Side-chain swaps in a minibinder against a fungal rhodanese domain

The target is a rhodanese domain-containing protein from Sordariomycetes.

Target sequence: MATIGTLERLSASALSRLILAEQAAALGDPTIAIIDVRDDDYIGGHIRGAQNVPSRTIDAMFPTLVRRLQDKETVVFHCALSQQRGPGAALRYIRERERFLASENKKAAAAKSSAAEDDGAADAVADSSASGVVGQDGAAGSEGQDKPVQQTVYVLDRGFVGWQEVYGTDERLTEGYRKELWEDGYWG

Starting binder sequence: SKEIIMEKLILLIKGQPDMGNPETRKKFLKHLKKLAKKLGNEELYKLIEEVEKAYEEDPNSEESKRLMEELYEKMREELAKLKKEAAQ

This is the structural model for those sequences.
């Protein structure tokens, strides 16, 4: 069971390497999603490619986020410091994804049982056994894929404050940076 | 500039640091003391010192919680004052 204390954390340097590697290799379909949950403090810059989903409004967005991000290999949540809002959002997302995957498994099982009862079950068609091996309980993918994408959810350690200390002026990695806002150290 | 001070105050209010962590708490209060000095707000500065002392004694006490809530209220009041001044 996921808890605040069991959340995986990703360093700024590790995230920077992931972003740059994907920039070098991307075919236009990113495998990384970065969710910045800052509210009124969404100022002074942001990580390039991050989507701002303010924590004040995010509670209603979790079912949509889980569906929209279901095929991402890596999802990173952060706020300013990644001490409260970011970890809280990551935990809520993980739990919602678990519910989503459980619901999709039930739908798949019901559809398989219904199809077998309709026509094939009486004839004992052996093909259903091929889909019975579920080594892991990830989401069933889209209709054309039987296996859900394995997804790792991280919290960006030290949030945007930590990120900007190292990468604020790097235009490959940060957009809209306002150096004067941050120049007094931690953030002032 | 007052705009930069206002934005820094927004960052401190919304950051929501883990006040149970001594290192995080020390950095947060240090930065807030700097802003209180720049603002010339002695009442805020004294409240920060009260919060610091209470947390050093017991971060989980009701006094620490009460003082921290009072600190956020004072920070929001100061932000509202700055916003009003910026609006002309």
């Amino acid at each position: 069971m996921a808890t605040i204390g069991t959340l995986e954390r990703l360093s700024a340097s590790a995230l920077s390497r992931l972003i740059l590697a994907e920039q070098a290799a991307a075919l236009g379909d990113p495998t990384i999603a970065i969710i910045d949950v800052r509210d009124d403090d969404y100022i002074g810059g942001h990580i390039r490619g991050a989507q701002n989903v303010p924590s004040r409004t995010i509670d209603a967005m979790f079912p949509t986020l889980v569906r929209r991000l279901q095929d991402k290999e890596t999802v990173v949540f952060h706020c300013a410091l990644s001490q409260q809002r970011g970890p809280g959002a990551a935990l809520r997302y993980i739990r919602e994804r678990e519910r989503f995957l459980a619901s999709e498994n039930k739908k798949a099982a019901a559809a398989k049982s219904s199809a077998a009862e309709d026509d094939g079950a009486a004839d004992a068609v052996a093909d259903s056994s091929a889909s019975g091996v579920v080594g892991q309980d990830g989401a069933a993918g889209s209709e054309g894929q039987d296996k859900p994408v394995q997804q790792t959810v991280y919290v960006l350690d030290r949030g945007f404050v930590g990120w900007q200390e190292v990468y604020g002026t790097d235009e490959r990695l940060t957009e809209g940076y306002r150096k004067e806002l941050w120049e007094d150290g931690y953030w002032g | 500039s007052k705009e930069i001070i206002m934005e820094k105050l927004i960052l401190l209010i919304k950051g929501q640091p883990d006040m149970g962590n001594p290192e995080t708490r020390k950095k947060f209060l240090k930065h807030l003391k700097k802003l209180a000095k720049k603002l010339g707000n002695e009442e805020l500065y004294k409240l920060i010192e009260e919060v610091e002392k209470a947390y050093e004694e017991d971060p989980n006490s009701e006094e620490s919680k009460r003082l921290m809530e009072e600190l956020y209220e004072k920070m929001r009041e100061e932000l509202a004052k700055l916003k009003k001044e910026a609006a002309q």

All structures and binding effects described here come from computation, not measurement.

1. The sequence containing Leu11Ile is predicted to bind the target more tightly and becomes the parent sequence. In the binder's first helix, Leu11 lies against target Asp41, Ile43, Leu181 and Trp182. Isoleucine keeps the last three and exchanges Asp41 for target Trp187. Its partners are now all hydrophobic, which probably suits a nonpolar side chain better.

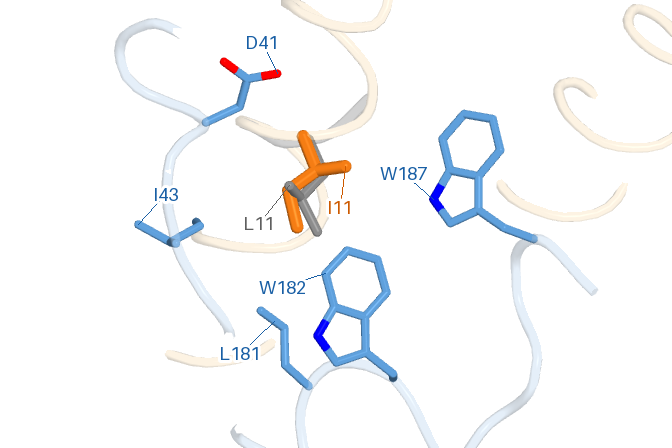
Leu11Ile, with the old side chain gray, the new one orange, and target Asp41, Ile43, Leu181, Trp182 and Trp187 blue. These views use one predicted model apiece and draw its polar contacts as dashes; the text counts only contacts that most of the models share.

2. With His31Asn, predicted binding stays put, and the parent sequence is retained. His31, in the binder's second helix, hydrogen-bonds to the backbone of target Tyr186 and rests against Tyr186 and Trp187. Asparagine preserves both interactions with Tyr186 but loses Trp187, suggesting that this contact adds little.

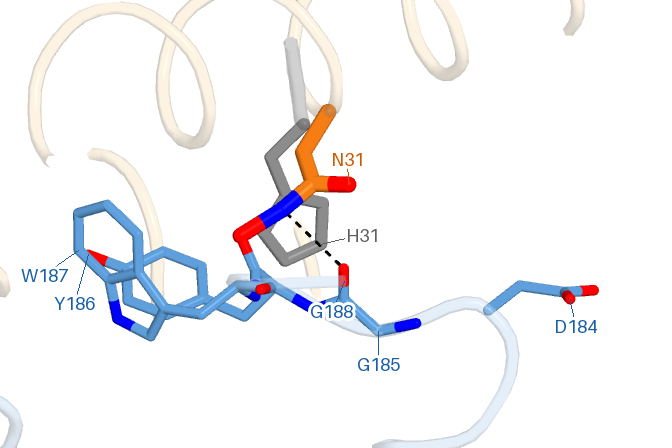
His31Asn beside the target stretch from Asp184 to Gly188.

3. Per the model, Lys26Glu probably does not alter affinity for the target, and the swap is not kept. Neither side chain at this second-helix position makes a lasting contact with the target, which may be why a full charge reversal is tolerated.

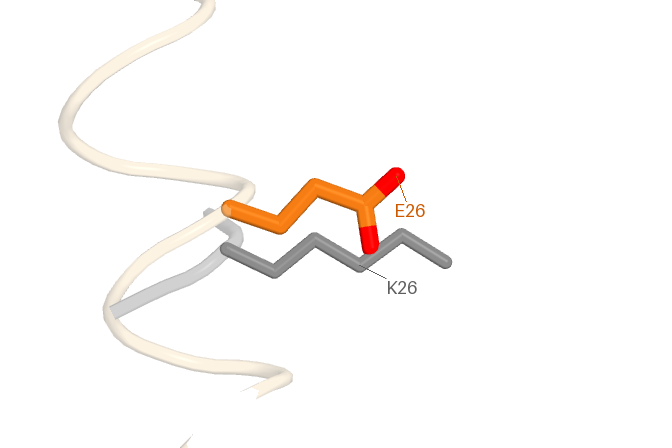
Lys26Glu, with no target residue near enough to be drawn.

4. The binder with Ile11Arg is predicted to underperform the parent sequence by a wide margin. Arginine still touches target Ile43 and Trp182, and it forms hydrogen bonds with Leu181 and Tyr186, but it gives up isoleucine's packing against Leu181 and Trp187. Binder Lys8 and Pro17 also lose touch with target Leu181 and Leu81, respectively. The new bonds probably cannot repay the cost of placing a charge among hydrophobic groups.

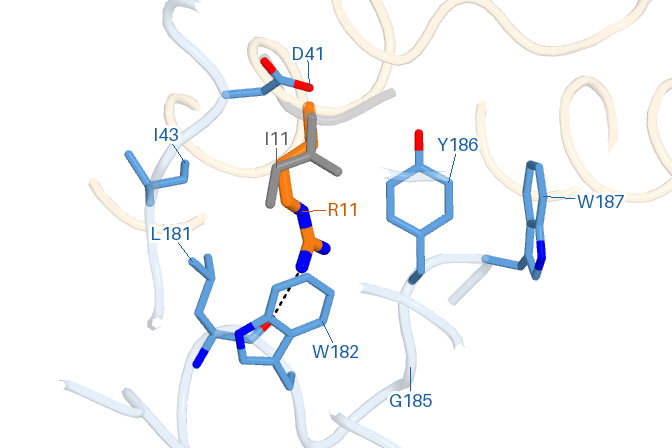
Ile11Arg among target residues including Ile43, Leu181, Trp182, Tyr186 and Trp187.

5. Ile4Ser likely disfavors complex formation, according to the prediction. Ile4, early in the binder's first helix, only grazes target Arg178, Glu180 and Leu181, and serine grazes the last two. Such faint contacts do not readily explain the loss, though serine may offer less nonpolar cover or support the helix less well.

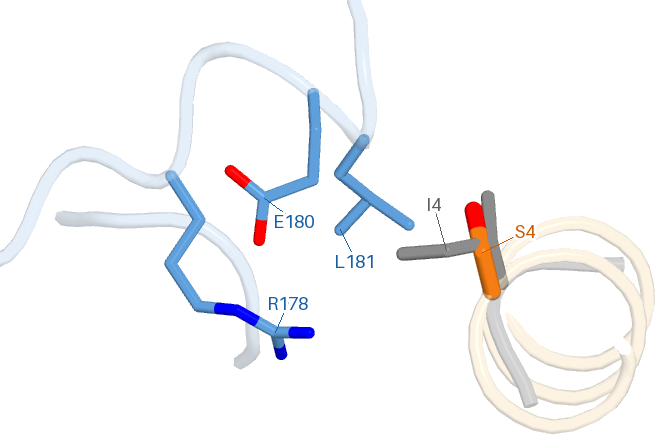
Ile4Ser near target Arg178, Glu180 and Leu181.

6. The sequence containing Glu7Arg is expected to bind more loosely than the parent sequence. Glu7, in the binder's first helix, leans on target Ile43 and forms a salt bridge with target Arg178. Arginine keeps Ile43 and reaches target Leu181, but sets a positive charge beside Arg178. A new bridge from binder Glu3 to Arg178 apparently fails to make up for the lost one.

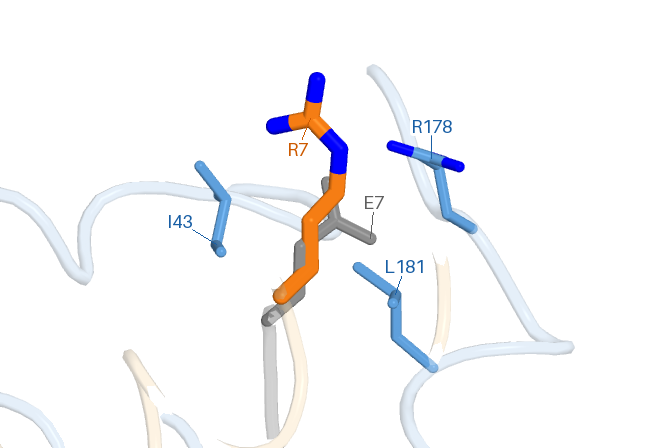
Glu7Arg with target Ile43, Arg178 and Leu181.

7. For Leu35His, computed binding holds steady, so leucine stays. This second-helix leucine has no stable target contact, whereas histidine hydrogen-bonds to the backbone of target Trp187 and touches Gly188. Binder Ile11 and Leu12 also engage target Tyr186, while binder Thr24 loses its hydrogen bond to target Gln83. These changes may cancel, or each may be worth little.

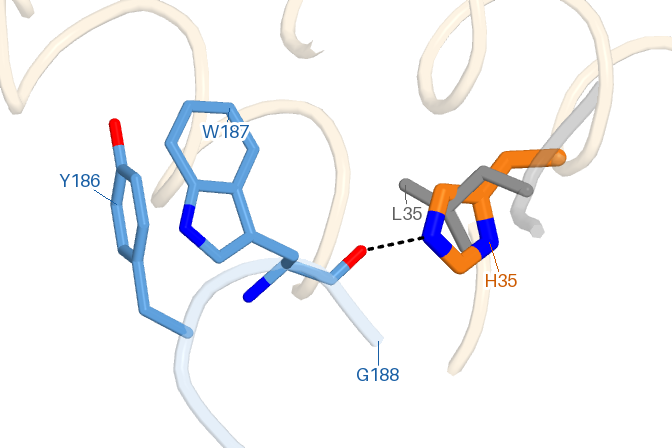
Leu35His beside target Tyr186, Trp187 and Gly188.

8. As modelled, Lys8Ile probably leaves affinity unchanged, and it is not carried forward. Lys8, in the binder's first helix, contacts target Leu181 and pairs with the negative charge of target Asp184. Isoleucine loses both and meets target Trp187 instead, so this salt bridge appears replaceable.

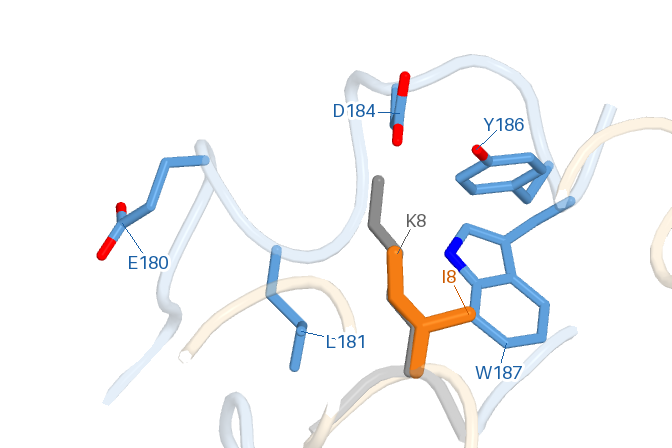
Lys8Ile with target Glu180, Leu181, Asp184, Tyr186 and Trp187.

9. The binder with Lys38Val matches the parent sequence in predicted binding and does not replace it. From the binder's second helix, Lys38 also forms a salt bridge with target Asp184. Valine makes no persistent contact, and binder Pro17 parts from target Leu81. The bridge may add little because water competes well for charged groups.

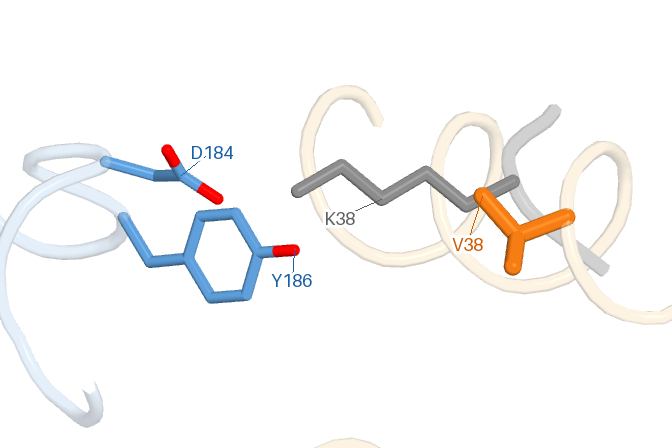
Lys38Val near target Asp184 and Tyr186.

10. Glu7Ile is predicted to strongly disfavor complex formation. Isoleucine sits against target Ile43 and Leu181 but cannot reproduce glutamate's salt bridge to target Arg178, and binder Ile11 loses its own contact with Leu181. Extra nonpolar surface seems a poor substitute for the charge pair.

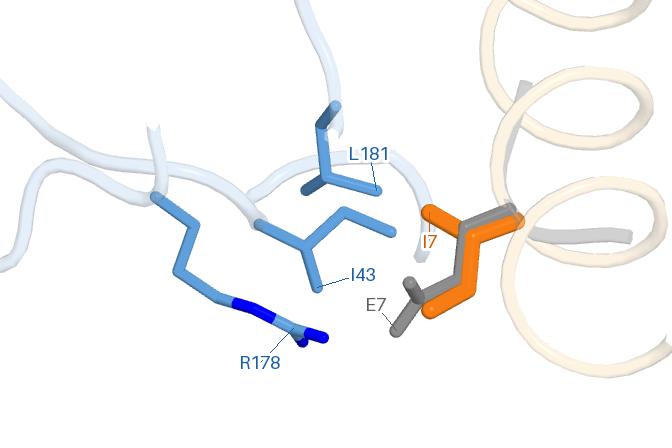
Glu7Ile with target Ile43, Arg178 and Leu181.

11. The variant containing Lys8Trp is computed to bind about as tightly as the parent sequence and is set aside. Tryptophan gives up the bridge to target Asp184, hydrogen-bonds to the backbone of target Leu181 and spreads over Leu181, Trp182, Gly185 and Tyr186. Meanwhile, binder Ile11 loses target Leu181 and binder Gln16 loses target Gln84. The large ring may redistribute contacts more than it adds to them.

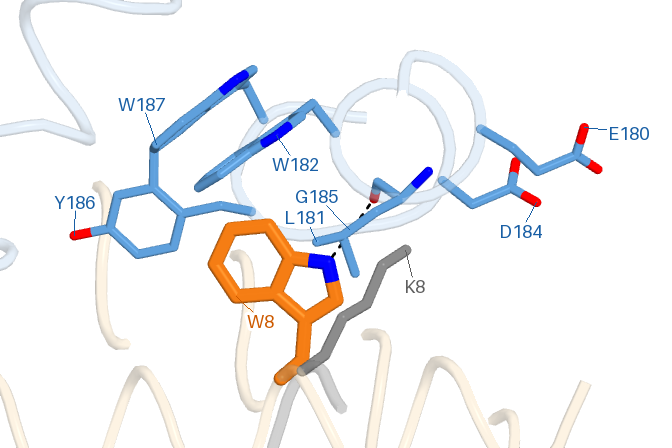
Lys8Trp among target residues including Leu181, Trp182, Asp184, Gly185 and Tyr186.

12. With Lys38Trp, predicted binding stays level, and the parent sequence stands. The salt bridge to target Asp184 disappears and tryptophan finds no steady partner, although binder His31 gains a contact with target Gly185. As with valine, the result suggests that position 38 contributes little.

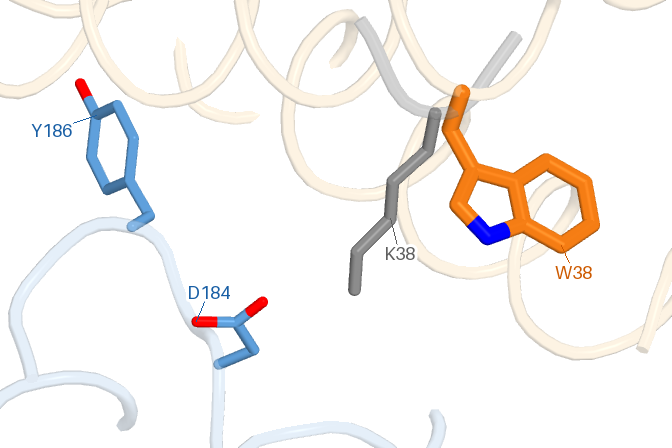
Lys38Trp near target Asp184 and Tyr186.

13. Per the model, Glu7Asn probably lowers affinity for the target. Asparagine touches target Ile43 and Leu181 but has no charge to offer target Arg178. Binder Glu3 again takes up that pairing, and binder Ile11 loses Leu181. Positive, nonpolar and neutral polar replacements all fall short, pointing to a need for negative charge at this particular spot.

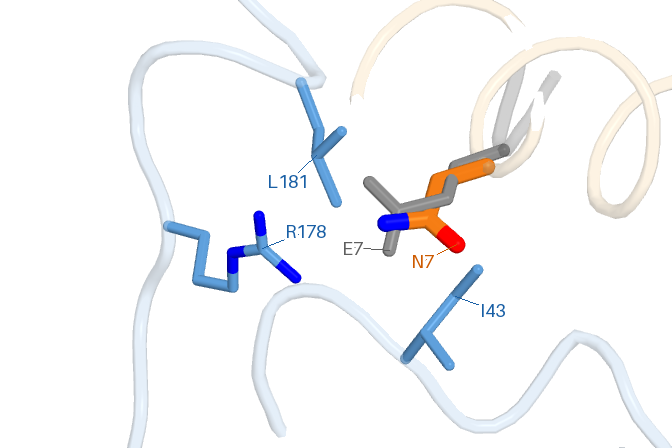
Glu7Asn with target Ile43, Arg178 and Leu181.

14. The binder with Leu12Arg is expected to match the parent sequence, and the swap is not adopted. Leu12, in the binder's first helix, rests on target Trp187. Arginine instead lies against target Tyr186 and hydrogen-bonds to the backbone of Gly185 and Tyr186. Binder Pro17 and Thr24 pick up Trp187, while Thr24 loses its bond to target Gln83. This target loop seems to accept either arrangement.

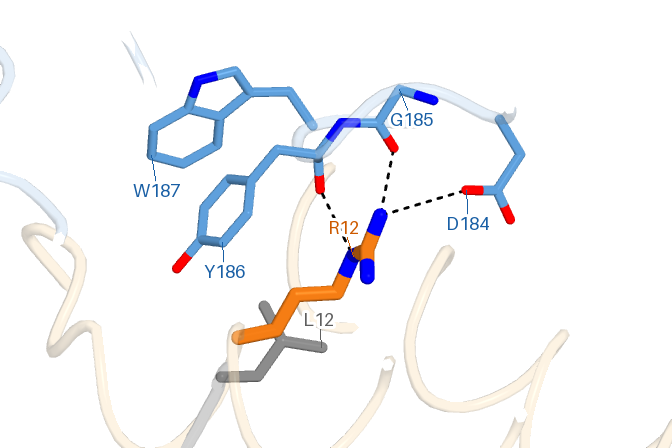
Leu12Arg beside target Asp184, Gly185, Tyr186 and Trp187.

15. Lys14Gly is predicted to strongly favor complex formation, and this variant becomes the parent sequence. Near the end of the binder's first helix, Lys14 touches target Asp41 and makes a backbone hydrogen bond with target Arg85. Glycine keeps only the hydrogen bond. Binder Ile10 gains target Ile43, and binder Ile11 and Leu12 engage target Tyr186, while binder Thr24 loses its bond to target Gln83. The same Tyr186 contacts appear with Leu35His to no net benefit, so they do not explain the gain alone. Glycine may relieve crowding or charge repulsion near Arg85, or let the backbone turn more easily into the following loop.

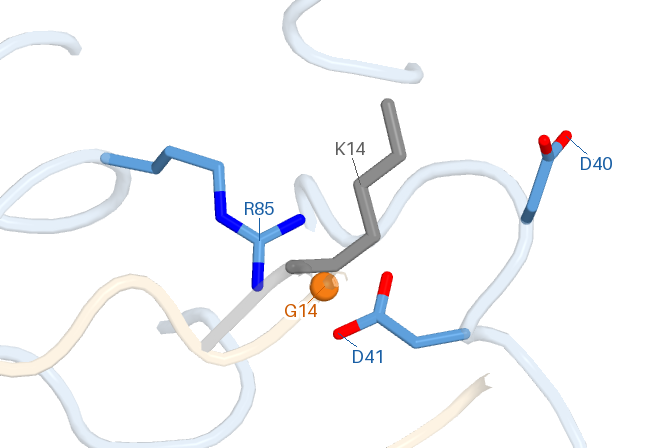
Lys14Gly with target Asp40, Asp41 and Arg85.

The best design overall carries Leu11Ile + Lys14Gly. It is predicted to bind far better than the starting sequence, and its interface is modelled with confidence.

Final binder sequence: SKEIIMEKLIILIGGQPDMGNPETRKKFLKHLKKLAKKLGNEELYKLIEEVEKAYEEDPNSEESKRLMEELYEKMREELAKLKKEAAQ

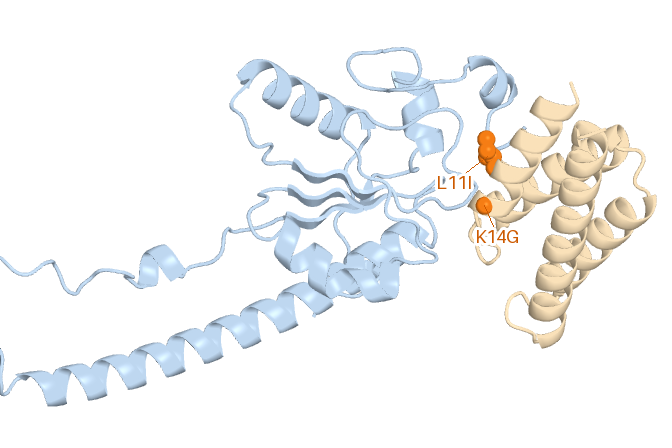
The final complex, with the target pale blue, the binder pale orange, and Leu11Ile + Lys14Gly marked by orange spheres.

Against this target, the predictions favor a first helix with three features: a negative side chain at position 7 to pair with target Arg178, a branched hydrophobic one at position 11 to meet target Ile43, Leu181, Trp182 and Tyr186, and glycine rather than lysine at position 14, beside target Arg85. They also prefer isoleucine to serine at position 4.

In the final model, binder Ile10 covers target Asp40, Asp41 and Ile43, and the binder loop from Gln16 to Asp18 makes backbone hydrogen bonds with target Gln83 and Gln84. Binder Thr24, Lys27, Phe28 and His31 meet the target's tail from Tyr186 to Gly188. Of these supporting positions only 31 is varied, so the preferences of the rest remain open.

Binder positions 8, 12, 26, 31, 35 and 38 tolerate the swaps tried without predicted gain, and either salt bridge to target Asp184 can be given up singly. The predictions argue most strongly against placing a charged side chain such as arginine at position 11 and against removing the negative charge at position 7.